Researcher: How does a binder grip a surface that mixes helix glutamines, greasy side chains and the exposed backbone of a strand? That is the problem posed by this site on HypA, a hydrogenase maturation factor from Ferrimonas.

The target sequence: MHEMSLAEGILAIVEQQRAQSPFGCVKSIELEIGELAGVELESLLFSLDAVFKHSVADGAEVRVERLPGLAHCFNCDSEVPLSRRGESCPRCGGFQLHLIGGSEMRVKSLEVE

The starting nanobody: QVQLVESGGGLVQAGGSLRLSCGASGTTSILYDMGWYRQASGKQRELVASINNVGLTIYADSVKGRFTISRDNAKNTVYLQMNSLKPEDTAVYYCKALKIEGGYLYFYWGQGTQVTVSS

Predicted starting complex, target first:
């Protein structure tokens, strides 16, 4: 569902890059995925396998670097960790939080031939 | 490591213009591609424009004739001149750069800058 659309976006980045900097195939792909990105990893990996079929990335090894969730709490005036969007500050229980890290999902690298 | 810093985003009325800039630091290597992607709420991140180290450009069909990408290799900086802006151009714009080492393509992404086009 959401993860299928994300997987299609990843393949689009790969194919757009191949058009500008040609390569034969993708051997591996490294993704950065934040804990607050709203991405279900198992669903994404399943979707990538399906989307990559018959593409230049077919059979590519997929590696994921998880990025920690971080927010600034205005009550505590400090950085605090978050595991999920919508959680309260673990120090004070407040909701006056500004997300500062862990919201992204992006391609970090491709190993190509 | 390579770090990308964007500037120039903001709120503008339809028909207006903005100029985005993105400077790269933390490398003496030649960056092969530099460019811009955008992501509207609920949409996939999509290519807007890209320019390689010898000036070859690619544009999305939706921006051709309105947007112009350029780069200054001496400053490792890429620019996006956005003219005749439309509400559908509203998105977070991400700077992207490519470094090639051996059989690896390394992607570097900026943190994004919001562009909002009001009617």
């Amino acid at each position: 569902m959401h993860e299928m659309s994300l997987a299609e976006g990843i393949l689009a980045i790969v194919e757009q890059q191949r058009a500008q900097s040609p390569f034969g195939c993708v051997k591996s792909i490294e993704l950065e995925i934040g804990e607050l990105a709203g991405v279900e990893l198992e669903s994404l990996l399943f979707s990538l396998d399906a989307v990559f079929k018959h593409s230049v990335a077919d059979g590519a090894e997929v590696r994921v670097e998880r990025l920690p969730g971080l927010a600034h709490c205005f009550n505590c005036d400090s950085e605090v960790p978050l595991s999920r969007r919508g959680e309260s500050c673990p120090r004070c229980g407040g909701f006056q939080l500004h997300l500062i890290g862990g919201s992204e999902m992006r391609v970090k690298s491709l190993e190509v031939e | 490591q390579v770090q990308l810093v964007e500037s120039g985003g903001g709120l503008v009325q339809a028909g207006g213009s903005l100029r985005l800039s993105c400077g790269a630091s933390g490398t003496t290597s030649i960056l092969y591609d530099m460019g811009w992607y955008r992501q509207a709420s609920g949409k996939q991140r999509e290519l807007v424009a890209s320019i390689n180290n010898v000036g070859l450009t690619i544009y999305a069909d939706s921006v051709k004739g309105r947007f112009t990408i350029s780069r200054d290799n001496a400053k490792n900086t890429v620019y996006l001149q956005m003219n005749s802006l439309k509400p559908e151009d509203t998105a977070v714009y991400y700077c992207k750069a490519l470094k090639i080492e051996g059989g690896y393509l390394y992607f570097y992404w900026g943190q994004g800058t919001q562009v909002t086009v009001s009617s």

Modeller: Polar groups need partners while the greasy ones get covered. All structures and binding effects here are predictions, not experimental findings. Numbering is sequential along each chain, not an antibody scheme, and substitutions are always in the binder.

Researcher: The first trial pairs V54S, at a CDR2 position without steady contact, with L105F in CDR3. L105 packs against target F23, L110 and V112, and its backbone bonds to L110. Is the pair beneficial?

Modeller: No, it is predicted to be very detrimental. F105 keeps the backbone bond and reaches target Q17 and S21, but stops packing on L110. S54 stays unengaged, and the contacts don't settle which substitution is responsible.

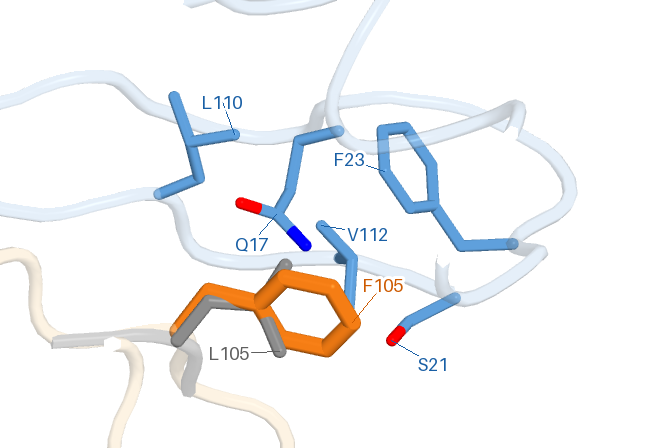
L105F beside target Q17, S21, F23, L110 and V112, with the old side chain gray, the new one orange and target residues blue. Here and below, any dashes link polar atoms that lie close in one sampled model; the discussion ignores those that don't recur across predictions.

Researcher: Y32 in CDR1 rests on target S21, and Y106 in CDR3 on target S109. Would a Y32L, Y106L variant bind better or worse?

Modeller: Far worse, by prediction. Both leucines only graze the target, suggesting that they cover these spots less well than flat rings.

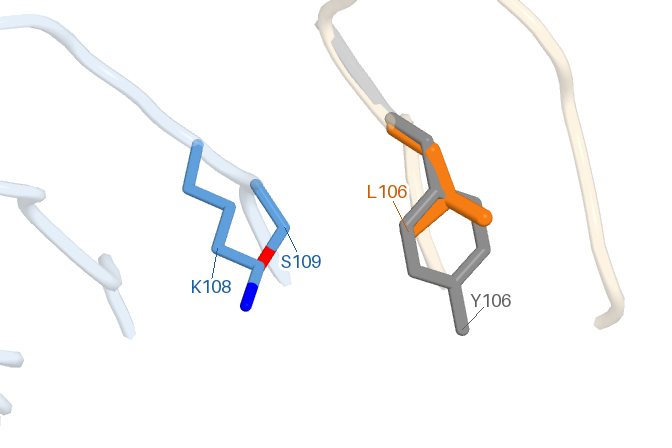
Y106L with target K108 and S109.

Researcher: D33 hydrogen-bonds to target Q17 and S21, and G103 pairs backbones with target V112. What happens after D33A and G103L?

Modeller: Predicted binding is far worse, with no reliable pose. Alanine cannot make those side-chain bonds, and leucine may restrict a loop that needs glycine's flexibility.

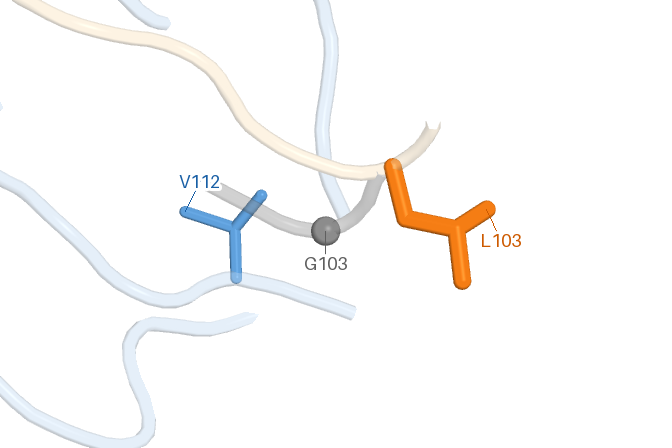
G103L laid onto the earlier pose, near target V112.

Researcher: Y104 packs against and hydrogen-bonds to target E111, while Y106 lies on target S109. Do Y104H and Y106S make the binder less effective?

Modeller: Yes, it is expected to be less effective. H104 preserves both interactions, but S106 hardly reaches the strand, and binder D33, Y37 and Q44 each lose a contact. The missing ring at 106 is a plausible cause.

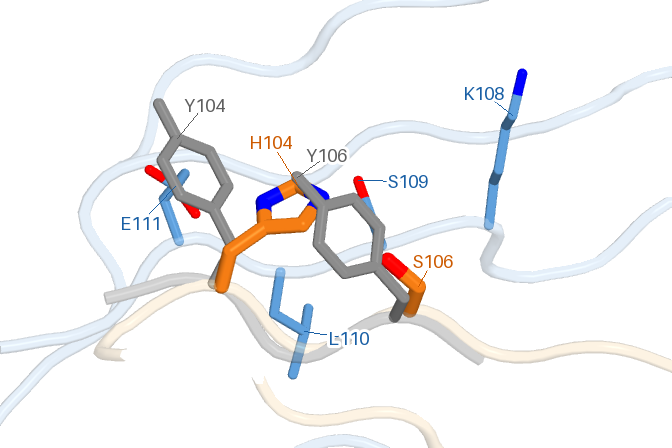
Y104H and Y106S along target residues K108 to E111.

Researcher: Evaluate N52L with K96T. N52 brushes target Q20, and K96 hydrogen-bonds to target Q17.

Modeller: The variant probably underperforms badly, and has no dependable pose. Threonine may be too short to replace lysine's bond, though N52L could also contribute.

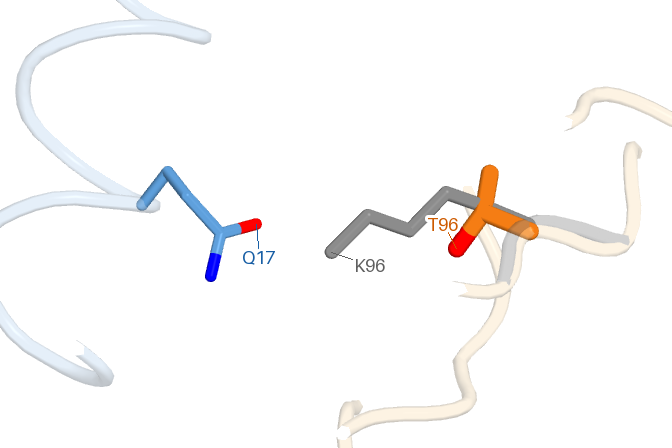
K96T laid onto the earlier pose, near target Q17.

Researcher: Can N52P and G103I, replacing the light touch on target Q20 and the glycine paired with target V112, be considered beneficial?

Modeller: No, they are modelled as highly detrimental, leaving the pose uncertain. Proline and branched isoleucine both limit backbone shapes, so either could distort its loop.

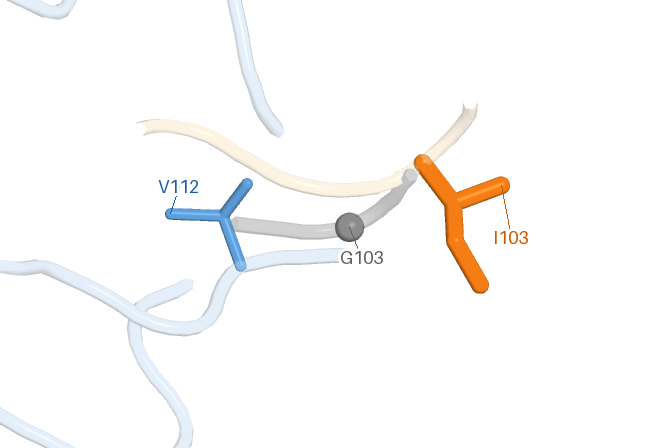
G103I laid onto the earlier pose, near target V112.

Researcher: N53 has no steady contact, and L105 sits against target F23, L110 and V112. Would an N53T, L105Y variant bind better or worse?

Modeller: Better, in the prediction, so it becomes the working design. Y105 packs where phenylalanine did, but also hydrogen-bonds to the backbone of target S21 and P22. Its hydroxyl plausibly fastens that loop to the binder. Binder L56 gains a backbone bond to target Q20, and Y32 leaves target S21. T53 makes no steady contact, though an indirect contribution remains possible.

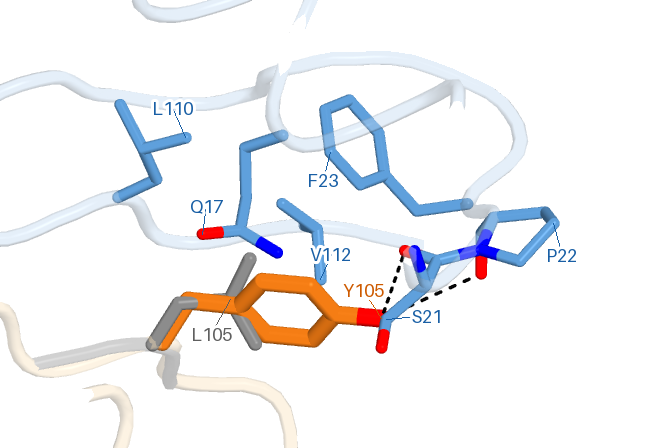
L105Y among target Q17, S21, P22, F23, L110 and V112.

Researcher: T57 skims target Q20, and Y105 bonds to the target loop. Is binding better or worse after T57I and Y105F?

Modeller: Much worse, the prediction suggests. I57 has no steady contact. F105 retains the packing but loses both loop bonds, which points toward the hydroxyl.

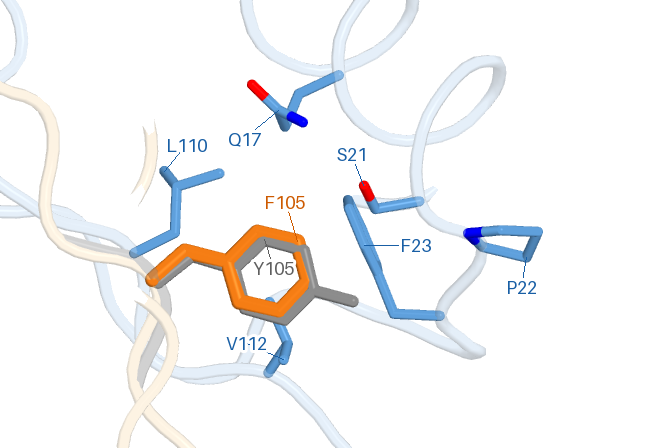
Y105F beside target S21, P22 and F23.

Researcher: I58 packs on target A19 and Q20, and K96 bonds to target Q17. Do I58Y and K96Y reduce effectiveness?

Modeller: Yes, computed binding is weaker. Y58 loses target A19, Y96 only brushes target Q17, and binder L56 loses its bond. The rings seem to fit this helix less well.

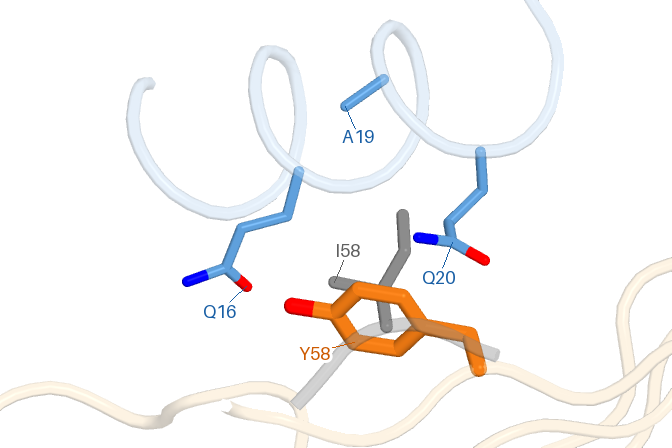
I58Y near target Q16, A19 and Q20.

Researcher: Evaluate G103L with Y105L, changing the residues bonded to target V112 and to the target loop.

Modeller: It probably falls far below the working design, with no trustworthy pose. Leucine at 105 held a pose in the starting design, so I suspect G103L adds to the cost of losing tyrosine.

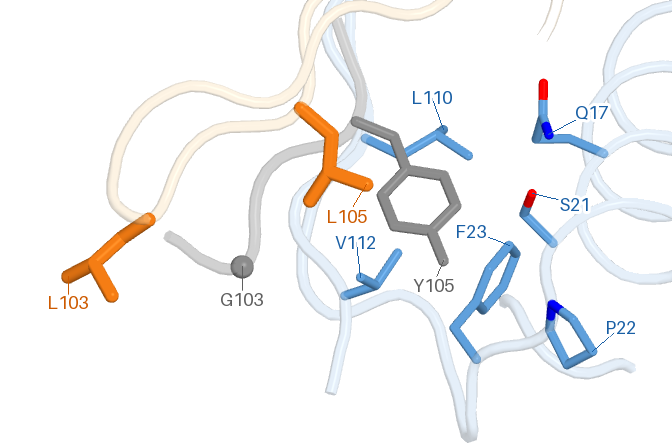
Y105L and G103L laid onto the earlier pose, near target S21, F23 and V112.

Researcher: D33 and Y105 both hydrogen-bond to target S21. Is D33A with Y105L beneficial?

Modeller: No, the predicted effect is severely detrimental, and the pose is unresolved. Neither replacement can hydrogen-bond through its side chain, which may leave that end of the helix unanchored.

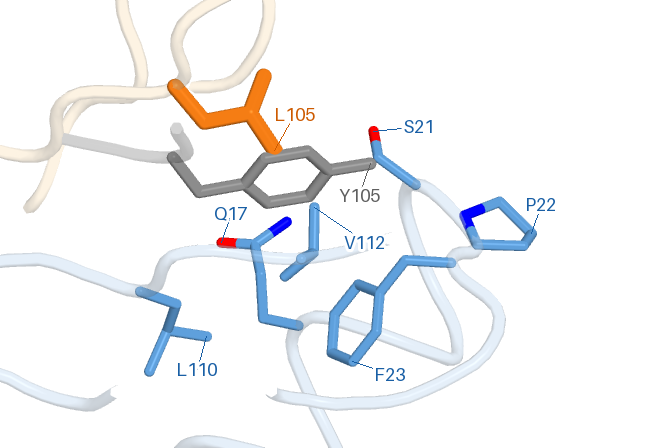
Y105L laid onto the earlier pose, near target S21, P22 and F23.

Researcher: L56 bonds through its backbone to target Q20, and Y104 packs on target E111. Would L56I with Y104D bind better or worse?

Modeller: It is expected to bind far worse, without a credible pose. Aspartate may repel the target glutamate, which tyrosine and histidine would not, but L56I cannot be excluded.

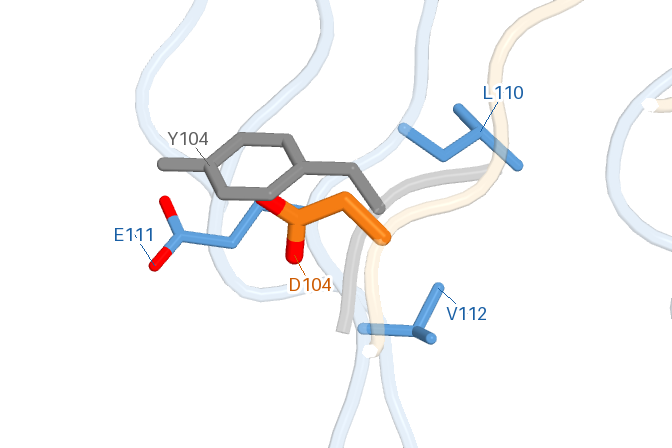
Y104D laid onto the earlier pose, near target L110, E111 and V112.

Researcher: Y32 now lacks steady contact, while Y106 still covers target S109. Is binding better or worse after Y32N and Y106F?

Modeller: Better, as modelled, and both enter the working design. F106 keeps the packing, N32 stays unengaged, and binder Q44 picks up target L6. Position 106 seems to need a ring more than a hydroxyl, though these contacts don't clearly explain the gain.

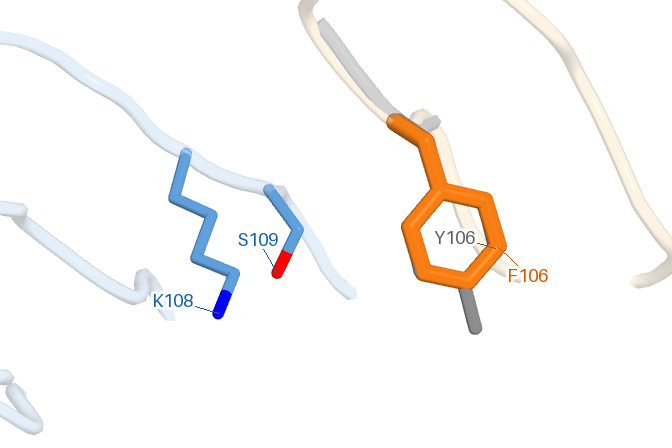
Y106F with target K108 and S109.

Researcher: Y105 holds the target loop and F106 lies on target S109. Does swapping them, with Y105F and F106Y, make the binder less effective?

Modeller: Yes, far less, by prediction. Both rings still pack, but the loop bonds vanish, as does binder S50's bond to target Q20. Where the hydroxyl sits evidently matters.

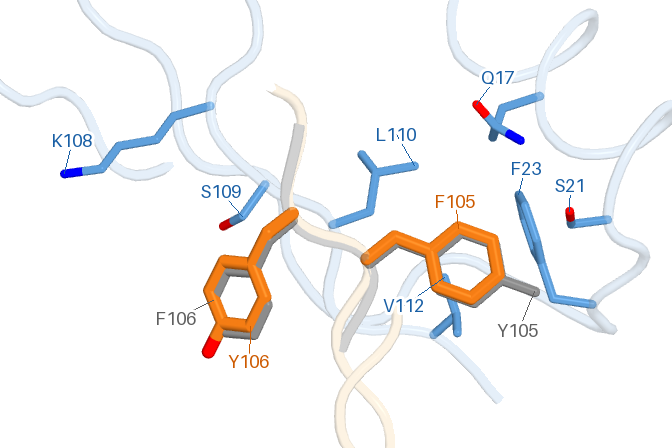
Y105F and F106Y near target S21, F23, S109 and V112.

Researcher: Evaluate I58T, where isoleucine covers target A19 and Q20, together with Y105F at the loop-bonding tyrosine.

Modeller: It probably trails the working design by a wide margin. The loop bonds go, and the smaller T58 scarcely meets target Q20, so lost helix packing may add to the cost.

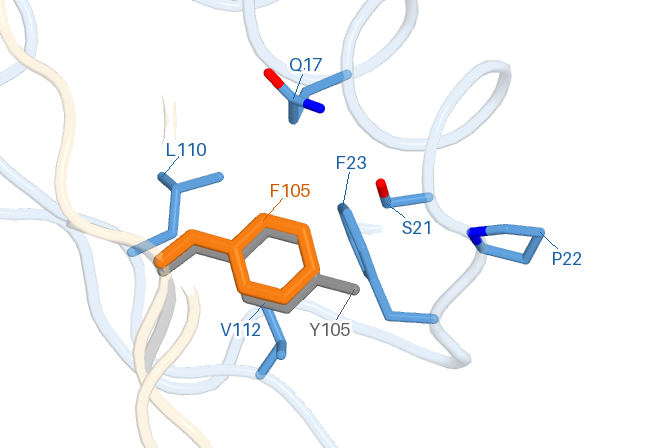
Y105F beside target Q17, S21 and P22.

Researcher: D33 bonds to target Q17 and S21, and Y105 to the loop backbone. Are D33E and Y105F beneficial?

Modeller: No, they are computed to be strongly detrimental. E33 keeps the charge and the bond to target Q17, but neither new residue bonds to target S21. Glutamate may be too long to bridge both.

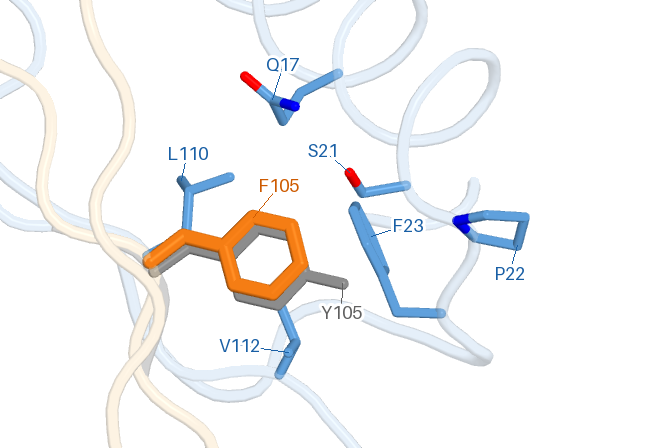
Y105F near target S21, P22 and V112.

Researcher: G55 in CDR2 has no steady contact, unlike the loop-bound Y105. Would G55D with Y105F bind better or worse than the working design?

Modeller: Far worse, according to the prediction. D55 stays unengaged, and the only contacts lost are the hydroxyl's bonds. That implicates Y105F, although replacing glycine could also strain CDR2.

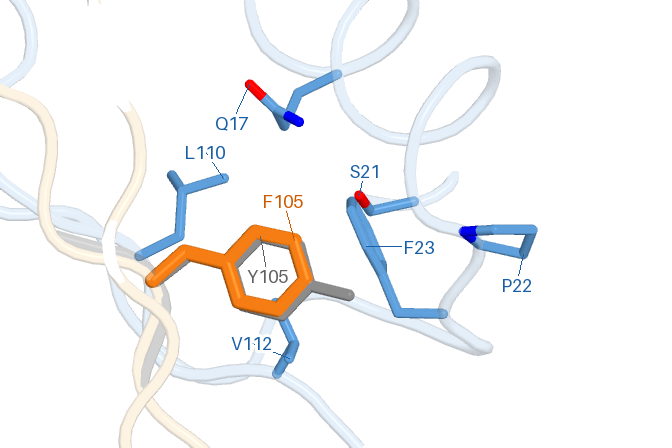
Y105F with target S21, P22 and L110.

Researcher: I51 lightly touches target Q20, and G103 pairs with target V112. Is binding better or worse after I51G and G103M?

Modeller: Apparently much worse, and the modelled pose shifts. M103 packs on target Q17 and V107 and pairs backbones with V107 instead, while G51 has no steady contact. As with leucine and isoleucine, a side chain at 103 may not suit the original strand pairing.

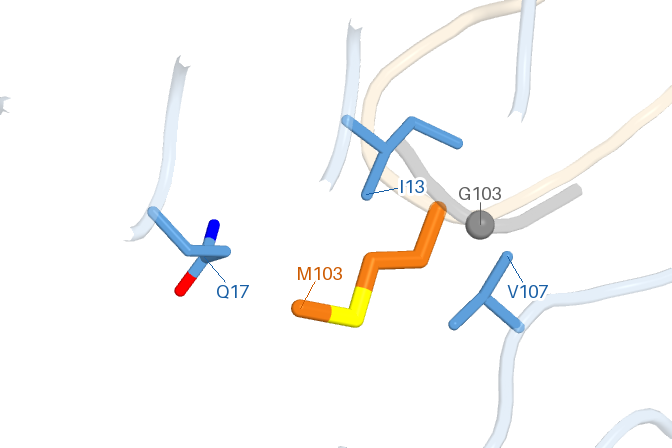
G103M with target I13, Q17 and V107, the old binder laid onto the new pose.

Researcher: L31 in CDR1 has no steady contact, while Y105 bonds to target S21 and P22. Do L31F and Y105F reduce effectiveness?

Modeller: Yes, predicted binding is weaker. F31 stays unengaged and the loop bonds disappear again. The drop is smaller than in other Y105F variants, for reasons the contacts leave unclear.

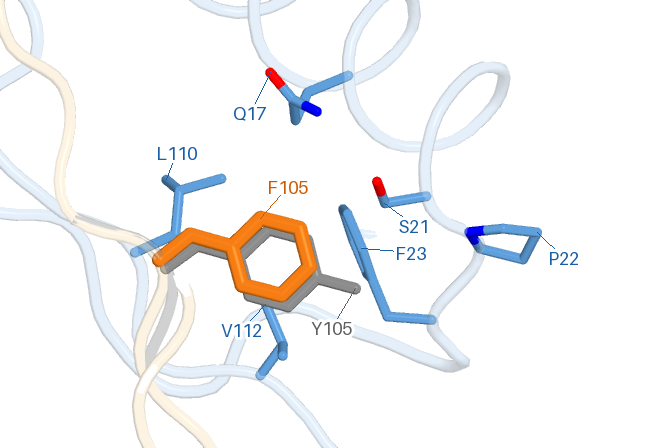
Y105F near target S21, P22, F23 and V112.

Researcher: Which design is best overall?

Modeller: The one carrying Y32N, N53T, L105Y and Y106F. It has a confident modelled interface and is predicted to bind far better than the start.

Its sequence: QVQLVESGGGLVQAGGSLRLSCGASGTTSILNDMGWYRQASGKQRELVASINTVGLTIYADSVKGRFTISRDNAKNTVYLQMNSLKPEDTAVYYCKALKIEGGYYFFYWGQGTQVTVSS

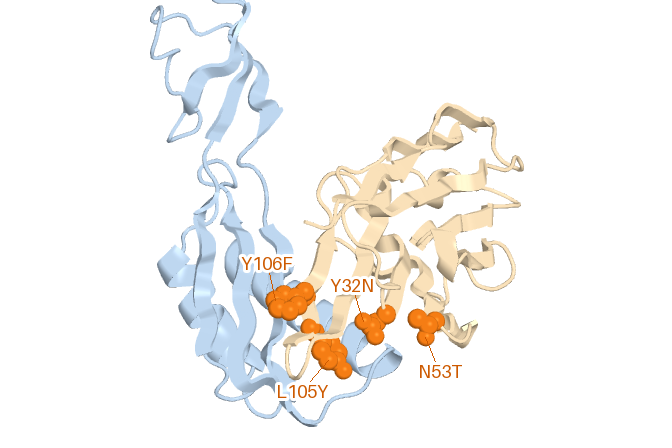
The final complex, with the target pale blue, the binder pale orange and side chains that differ from the start as orange spheres.

Researcher: What does this target want from a binder?

Modeller: The predictions favor a CDR3 that pairs with the target strand through the backbones of G103, Y105, F107 and the neighboring framework W109. Tyrosine at 105 has the strongest support, packing on target F23 and V112 while bonding to the loop backbone. Position 106 suits an aromatic ring, and F107 covers target I13, V107 and L110. On the helix, they favor polar partners of the right reach, D33 and K96 for target Q17 and S50 for target Q20, with compact, greasy I58 alongside.

They argue against removing the hydroxyl at 105, adding bulk at 103, placing an acid at 104, putting leucine or serine at 106, or replacing D33 and K96. Since substitutions always come in pairs here, each single-position preference remains an inference.